# Swapping residues in an antibody against a Staphylococcaceae SH3 domain-containing protein

The target was an SH3 domain-containing protein from Staphylococcaceae: MAKNTHGILWKKEKATFTCKTVDLEGKQSFIYTRYHGPWTGWEIAGRLYYGQSVNYDEIYDFDGYIWIAWTVSSGARVYMPIGNSASNGQRSGDA

The starting antibody Fv, with heavy and light chains each numbered sequentially: VH: EVQLVESGAEVKKPGASVKVSCKASGYTRTSSYIHWVRQAPGQRLEWMGWISIYPPGTKYSQKFQDRVTITRDTSASTAYMELSSLRSEDTAIYYCARGTLPFHDSGDLFGSDIMAYWGQGTLVTVSS VL: QSALTQPASVSGSPGQSITISCTGTSSDIGGYEIVSWFQQHPGKAPKLMLYDVSIRPSGVSSRFSGSKSGNTASLTISGLQAEDEADYYCSSYASGNKYVFGGGTKLTVL

Modelled complex:
């Protein structure tokens, strides 16, 4: 990865991510997507539920998470965390 | 240890403005809001707005958006809340609050900006 | 927007369990899993007891638990103790990247 104009590690990566997130009881769950950037403080855009897939084109390492990004049909750019930076690439789904 | 220290109590006349400061310490690399919350005597907590340190941004409650300005001084790790056109009903304790989530190993990434750490509160009294 | 709805007061005896409700709309509690609960003793700043519906910060007793169904979040305090007597507030993330508090509940331990 290389740093972008904001000093955030990123790279181009085109792949499909399938959500496999479960809650603390092991039940199927979801991940919030965000507008504007790879940060959990940004406005929530939507949800990706267990078993749903997205085709992303960018990956980021920021705020202790690995994030993917893509453009939705409205033209908006959305960002979603898929794993912890310290987890050696462990992710909450298949990509 | 995270600490939030607010400026001292203030007495103001109607029509004036007040600017309360909130100095944060013990924070490292975080992407959290500083929230401002007020509480009139004997009444509920009221969210006024937040300011983001990184990336920069603000959001205000619709009730206060015409009278409140939240700012920060990055060099001093200090946020400010300024409330203008004061009325007697603005008599309240004004809190700053801040937080960040630790990393979770769960796949349930509910990223939230929480109000984990609170200042001691600043009493602002508005009287003629 | 409008405050989240909480009962004005609840009471219980030492050792019992009590539940405090917090009802909002699809624009806040119903739309997001981002609910916090705060305990406030007289003259003190609020203390975070739960966040993200059910997660306890370090140092908060396991007697405090949380849940959510639809537009209603709940705080349950088990093994009620005299020091639990306080005001309790819920808060939620709301549409537009805003936050909202409930009206508060006074808990009395009899």
């Amino acid at each position: 990865m290389a740093k972008n104009t904001h000093g955030i590690l990123w790279k181009k990566e085109k792949a499909t991510f399938t959500c496999k997130t479960v809650d603390l009881e092991g039940k199927q769950s979801f991940i919030y997507t965000r507008y504007h950037g790879p940060w959990t403080g940004w406005e929530i855009a939507g949800r990706l539920y267990y078993g749903q897939s997205v085709n992303y084109d960018e990956i980021y390492d920021f705020d202790g998470y690995i994030w993917i990004a893509w453009t939705v049909s409205s033209g908006a750019r959305v960002y979603m965390p898929i794993g912890n930076s310290a987890s050696n690439g462990q992710r909450s789904g298949d990509a | 240890e995270v600490q939030l220290v607010e400026s001292g109590a203030e007495v103001k006349k109607p029509g004036a403005s007040v600017k309360v400061s909130c100095k944060a310490s013990g924070y490292t690399r975080t992407s959290s809001y500083i929230h401002w919350v007020r509480q009139a005597p004997g009444q509920r907590l009221e969210w006024m707005g937040w300011i983001s340190i990184y990336p920069p941004g603000t959001k205000y409650s619709q009730k206060f958006q015409d009278r409140v300005t939240i700012t920060r001084d990055t060099s001093a790790s200090t946020a400010y809340m300024e409330l203008s056109s004061l009325r007697s009903e603005d008599t309240a304790i004004y809190y700053c609050a801040r937080g960040t989530l630790p990393f979770h190993d769960s796949g349930d990434l509910f990223g939230s900006d929480i109000m984990a750490y609170w200042g001691q509160g600043t009493l602002v009294t508005v009287s003629s | 927007q409008s405050a989240l709805t909480q009962p004005a007061s609840v009471s219980g005896s030492p050792g019992q369990s009590i539940t405090i409700s917090c009802t909002g709309t699809s624009s806040d509690i119903g739309g997001y899993e981002i609910v916090s609960w705060f305990q406030q003793h007289p003259g003190k700043a609020p203390k975070l007891m739960l966040y993200d519906v059910s997660i306890r910060p370090s140092g908060v007793s396991s007697r405090f638990s949380g849940s959510k169904s639809g537009n209603t979040a709940s705080l349950t305090i088990s093994g009620l103790q005299a020091e639990d007597e306080a005001d309790y507030y819920c808060s939620s993330y709301a549409s537009g990247n805003k936050y909202v508090f409930g009206g508060g509940t006074k808990l009395t331990v009899l």

Nothing was measured in a lab; every structure and outcome here is a model's prediction.

## Round 1: light asparagine 97 to arginine

Light Asn97, in CDR-L3, had no known contacts, because the starting antibody could not be placed reliably on the target. With arginine, the model rated it less likely to bind, and its position stayed uncertain.

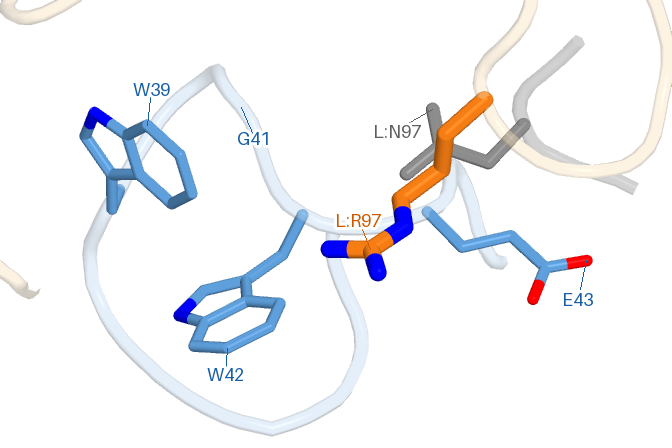
Light asparagine 97 (gray) to arginine (orange), with target Trp39, Gly41, Trp42 and Glu43 in blue. Here and below, any dashes link polar atoms that lie close in one sampled model; a bond that most other predictions lack is treated as absent in the text.

## Round 2: light asparagine 97 to aspartate

Aspartate kept the asparagine's shape while adding a negative charge. Binding became less likely, by the model. Neither charge had helped, and no dependable structure showed why.

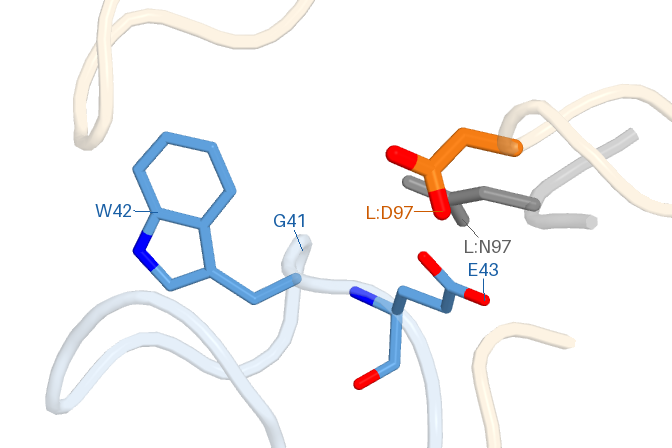
Light asparagine 97 to aspartate, with target Gly41, Trp42 and Glu43.

## Round 3: heavy arginine 29 to tyrosine, light glycine 31 to arginine

These swaps removed a positive charge from CDR-H1 and added one to CDR-L1. The pair was predicted less likely to bind, with no trustworthy contacts to explain it.

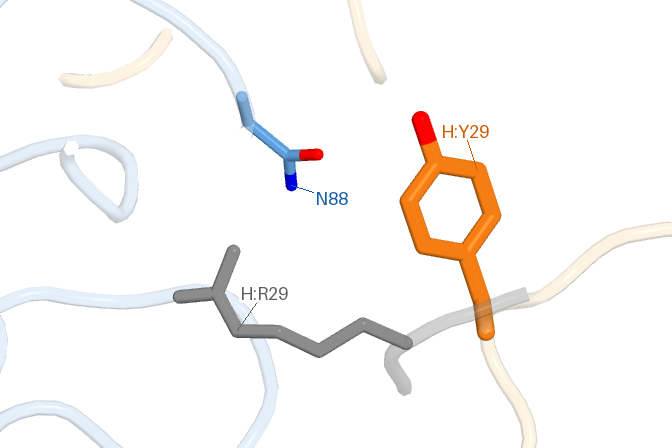
Heavy arginine 29 to tyrosine, with target Asn88 and the old binder overlaid on the new pose.

## Round 4: heavy glycine 107 to histidine, light tyrosine 93 to arginine

CDR-H3 gained a ring, while CDR-L3 traded one for a charge. The model judged binding less likely and again settled on no clear placement.

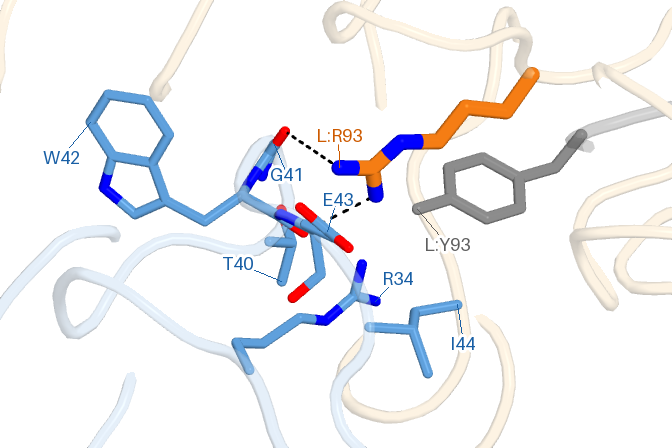
Light tyrosine 93 to arginine, with target Arg34 and Thr40 through Ile44.

## Round 5: light asparagine 97 to tyrosine

This swap put a large, neutral ring in place of the small amide. The variant was less likely to bind, by the model, and its contacts were unresolved. Three different replacements had now lost, suggesting that asparagine's size and neutrality suited this spot.

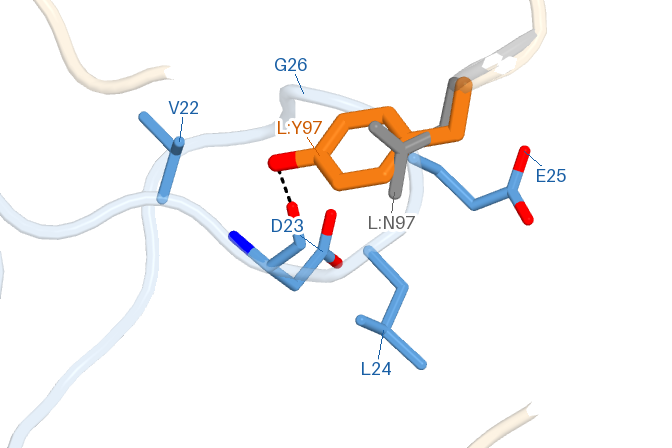
Light asparagine 97 to tyrosine, with target Val22 through Gly26 and the old binder overlaid on the new pose.

## Round 6: heavy proline 55 to alanine, light isoleucine 34 to threonine

CDR-H2 gave up a rigid proline, and a greasy CDR-L1 side chain turned polar. Predicted binding became less likely, for reasons the uncertain structure could not reveal.

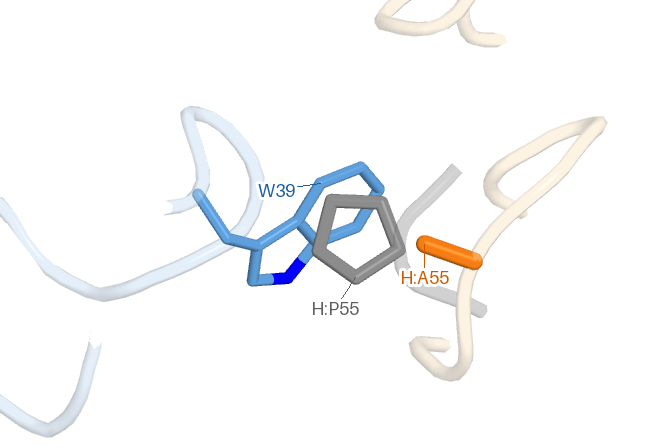
Heavy proline 55 to alanine, with target Trp39 and the old binder overlaid on the new pose.

## Round 7: heavy leucine 101 to glutamine, heavy leucine 109 to lysine

Two CDR-H3 leucines in the starting design, neither with known partners, gave way to polar residues. The model found this version more likely to bind, making it the best design so far.

The antibody now had a defined position. Heavy Gln101 grazed target Thr40, and heavy Lys109 brushed target Ser29 through Tyr32. Such faint contacts explained little; perhaps the pair changed how the loop sat.

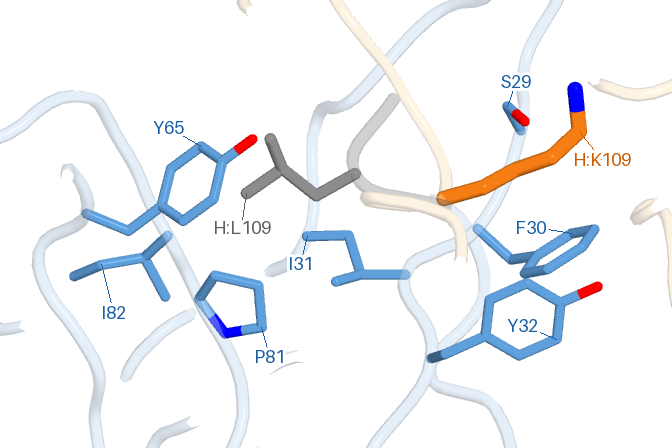
Heavy leucine 109 to lysine, with target Ser29 through Tyr32, Tyr65 and Pro81.

## Round 8: light glutamate 33 to arginine

Light Glu33, in CDR-L1, lay against target Phe30 and made a backbone hydrogen bond to target Tyr32. Reversing its charge made binding less likely, by the model, and the placement became uncertain again. Repulsion from nearby target Arg47 was one possible cause.

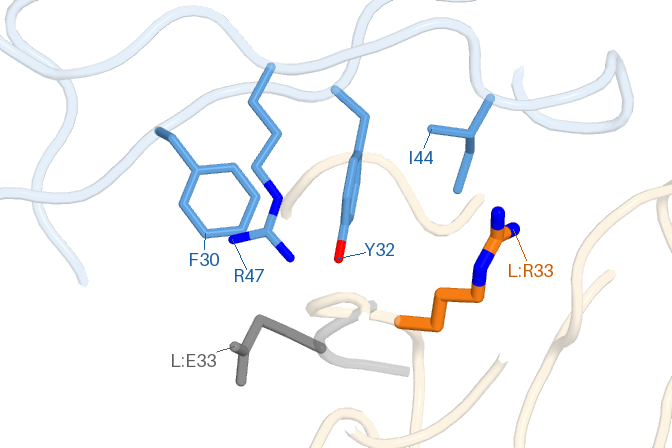
Light glutamate 33 to arginine, overlaid on the earlier pose, with target Phe30, Tyr32 and Arg47.

## Round 9: heavy threonine 30 to isoleucine, heavy serine 52 to glutamate

Heavy Thr30 in CDR-H1 had no consistent partner, while heavy Ser52 in CDR-H2 rested on target Trp39. The result was less likely to bind, according to the model, and had no reliable placement. Burying a charge against tryptophan may have been costly, though the isoleucine could also have mattered.

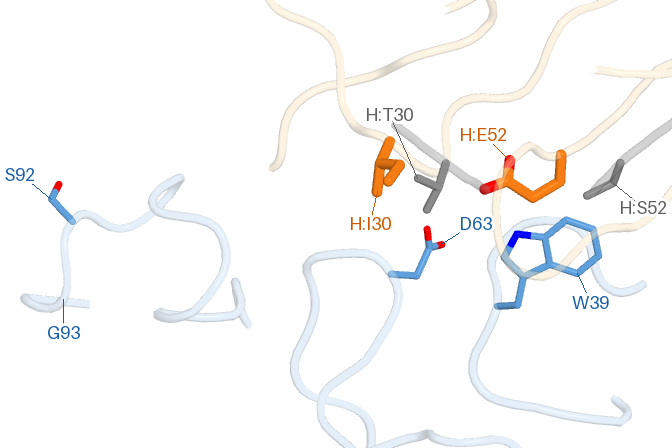
Heavy serine 52 to glutamate and threonine 30 to isoleucine, with target Trp39 and Asp63.

## Round 10: heavy tyrosine 27 to asparagine, light glycine 31 to valine

Heavy Tyr27 in CDR-H1 made no lasting contact, whereas the backbone of light Gly31 hydrogen-bonded to target Arg47. The model rated the pair far less likely to bind and could no longer place it. Valine may have distorted a turn that needed glycine, or the tyrosine may have supported its own loop.

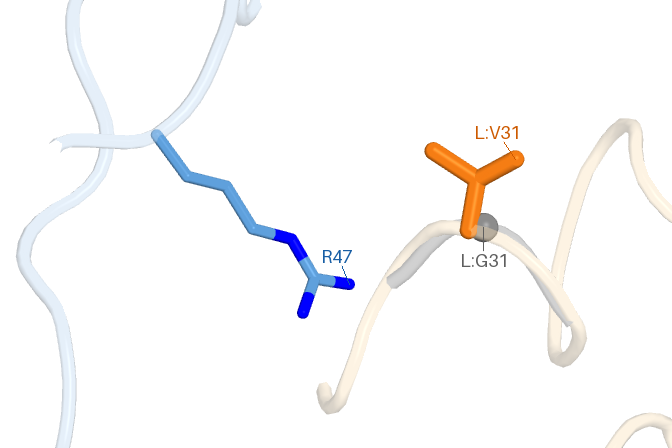
Light glycine 31 to valine, overlaid on the earlier pose, with target Arg47.

## Round 11: light tyrosine 32 to asparagine, light isoleucine 55 to tyrosine

Light Tyr32 in CDR-L1 leaned on target Ile44, and light Ile55 in CDR-L2 on target Leu24. Binding was predicted to be less likely. The new contacts were unclear, but shrinking one side chain and enlarging the other plausibly upset the hydrophobic fit.

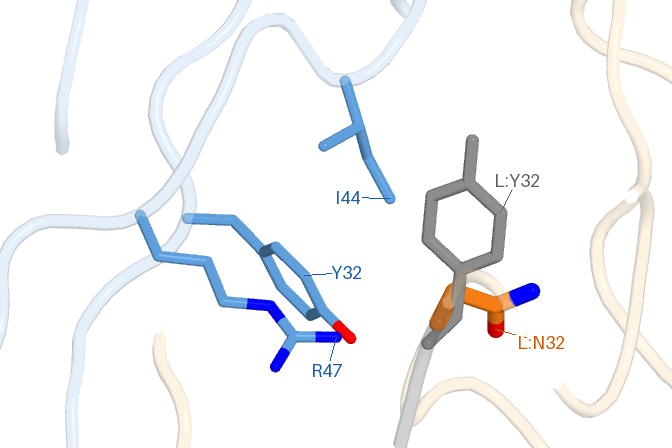
Light tyrosine 32 to asparagine, with target Tyr32, Ile44 and Arg47.

## Round 12: light isoleucine 34 to leucine, light tyrosine 93 to aspartate

Light Ile34 touched target Tyr32, while light Tyr93 covered target Ile44 and hydrogen-bonded to its backbone. By the model, this variant was far less likely to bind, and its position was unresolved. A short, charged aspartate probably could do neither of tyrosine's jobs, although leucine's different branching may have contributed.

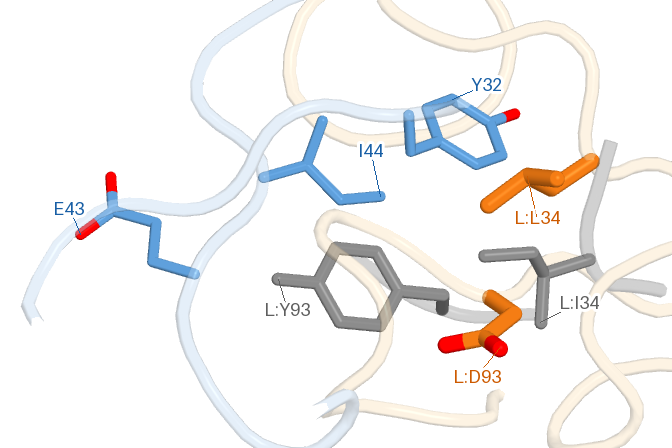
Light isoleucine 34 to leucine and tyrosine 93 to aspartate, with target Tyr32, Glu43 and Ile44.

## Round 13: heavy serine 106 to arginine, light tyrosine 93 to tryptophan

Heavy Ser106 in CDR-H3 only skimmed target Val22, and light Tyr93 held target Ile44. Enlarging both left the antibody far less likely to bind in the model, with no settled placement. Tryptophan lacks tyrosine's hydroxyl and may have lost the hydrogen bond, or arginine may have crowded the interface.

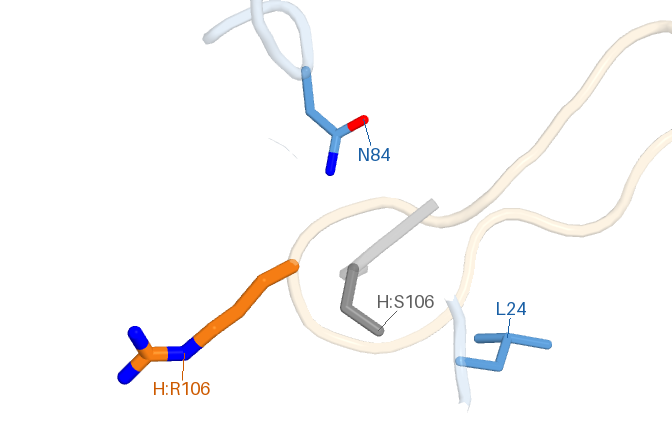
Heavy serine 106 to arginine, overlaid on the earlier pose, with target Leu24 and Asn84.

## Round 14: heavy threonine 30 to histidine, heavy serine 52 to methionine

Heavy Thr30 still lacked a steady partner, and heavy Ser52 sat against target Trp39. The model judged the new pair more likely to bind, and both swaps were carried forward.

Heavy His30 lightly touched target Asp63, while heavy Met52 reached target Trp39 and Trp42. Either added contact could have accounted for the gain.

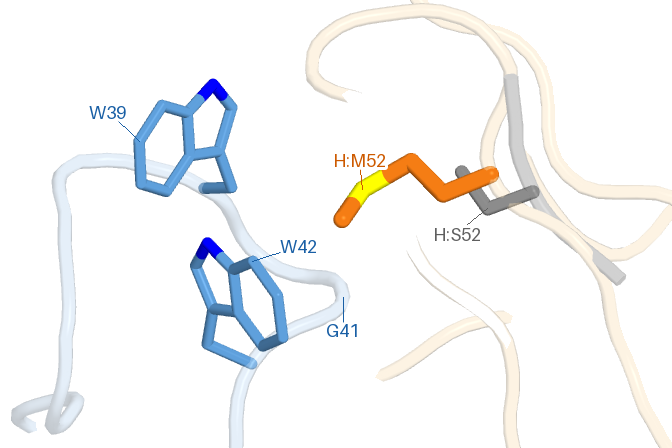
Heavy serine 52 to methionine, with target Trp39, Gly41 and Trp42.

## Round 15: heavy tyrosine 33 to lysine

Heavy Tyr33 in CDR-H1 pressed against target Gly41 and hydrogen-bonded to its backbone. With lysine, the antibody was far more likely to bind, by the model, and became the best design so far.

Lysine made the same contacts, so they did not explain the jump. A slim, flexible chain ending in a charged donor may have fitted that backbone better than a rigid ring.

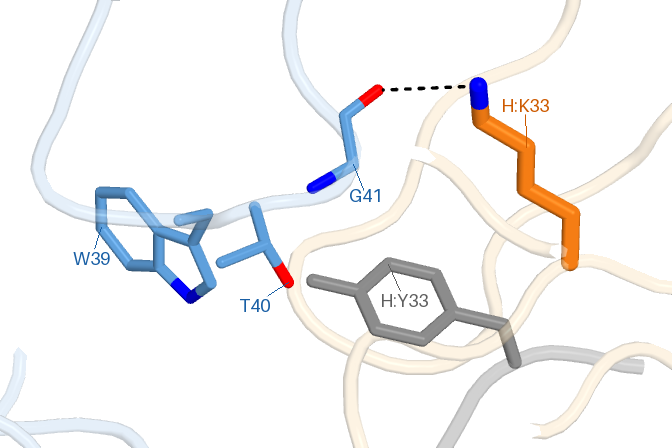
Heavy tyrosine 33 to lysine, with target Trp39, Thr40 and Gly41.

## Round 16: heavy aspartate 108 to tyrosine

Heavy Asp108 in CDR-H3 made only glancing contact with target Tyr65. Tyrosine left the design about as likely to bind, by the model, and was not kept.

The ring nestled against target Ile31, Tyr65 and Pro81 and hydrogen-bonded to target Asn84. Meanwhile, heavy Lys109 lost its packing against target Tyr32, which may have offset those gains.

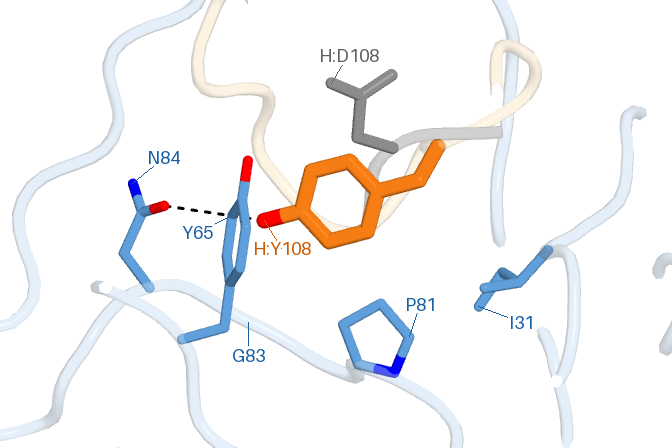
Heavy aspartate 108 to tyrosine, with target Ile31, Tyr65, Pro81 and Asn84.

## Round 17: heavy methionine 52 to serine

Heavy Met52 by now lay against target Gly41 and Trp42. Restoring serine made binding more likely in the model, and the swap was kept.

Heavy Ser52, Lys33 and Trp50 all gained contact with target Trp39, and heavy Pro55 met target Phe62. Heavy Arg29 lost its salt bridge and hydrogen bond to target Asp63, and heavy Gly111 its backbone hydrogen bond to target Arg34. Small, neutral serine probably let its neighbors close around the tryptophan. Histidine may therefore have driven the gain in round 14, although methionine could have been useful before heavy Lys33 arrived.

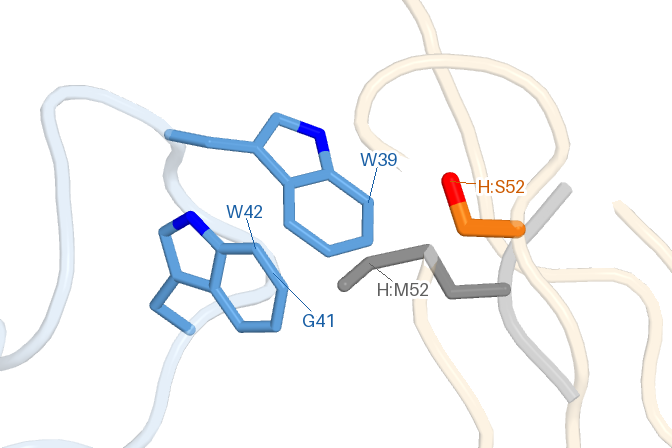
Heavy methionine 52 to serine, with target Trp39, Gly41 and Trp42.

## The final design and what this target wants

The best design overall carried four heavy-chain swaps: threonine 30 to histidine, tyrosine 33 to lysine, leucine 101 to glutamine and leucine 109 to lysine. The model placed it confidently and rated it far more likely to bind than the start.

Its sequence: VH: EVQLVESGAEVKKPGASVKVSCKASGYTRHSSKIHWVRQAPGQRLEWMGWISIYPPGTKYSQKFQDRVTITRDTSASTAYMELSSLRSEDTAIYYCARGTQPFHDSGDKFGSDIMAYWGQGTLVTVSS VL: QSALTQPASVSGSPGQSITISCTGTSSDIGGYEIVSWFQQHPGKAPKLMLYDVSIRPSGVSSRFSGSKSGNTASLTISGLQAEDEADYYCSSYASGNKYVFGGGTKLTVL

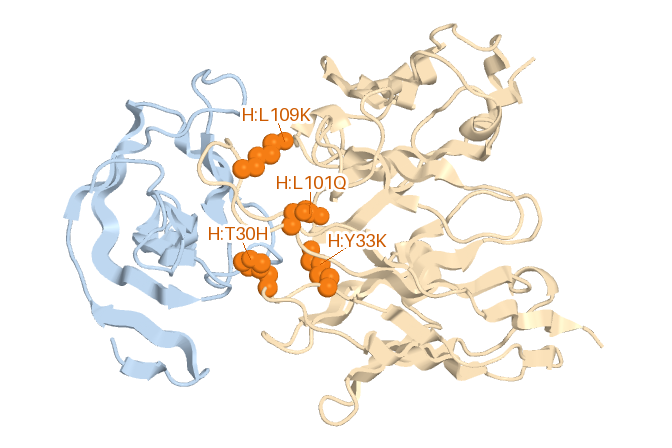
The final complex, with the target pale blue, the binder pale orange and side chains that differ from the start as orange spheres.

The predictions favored gripping the target's Trp39 to Ile44 loop with both chains. The clearest preferences were lysine at heavy 33, bonding to the backbone of target Gly41, and a small serine at heavy 52, joining heavy Trp50 and Pro55 around target Trp39. Aromatic light Tyr32 and Tyr93 covered target Ile44. Light Asn97 also bonded to the backbone of target Gly41, a possible reason its neutral amide was preferred.

Elsewhere, heavy Phe110 filled a largely hydrophobic patch including target Ile31, Tyr65 and Pro81, while polar residues were favored, as a pair, at heavy 101 and 109. Heavy His30, Ser31 and Tyr54 engaged target Phe62 and Asp63. Light Gly31 offered its backbone to target Arg47, and light Glu33 and Ile34 met the target's Phe30 to Tyr32 strand.

The predictions argued against arginine at light 33, charge or bulk at light 97, and methionine at heavy 52 alongside heavy Lys33. Replacing light Gly31, Tyr32, Ile34 or Tyr93 also fared poorly, though each was tested only in paired swaps. Extra contacts alone, as with tyrosine at heavy 108, did not make predicted binding more likely.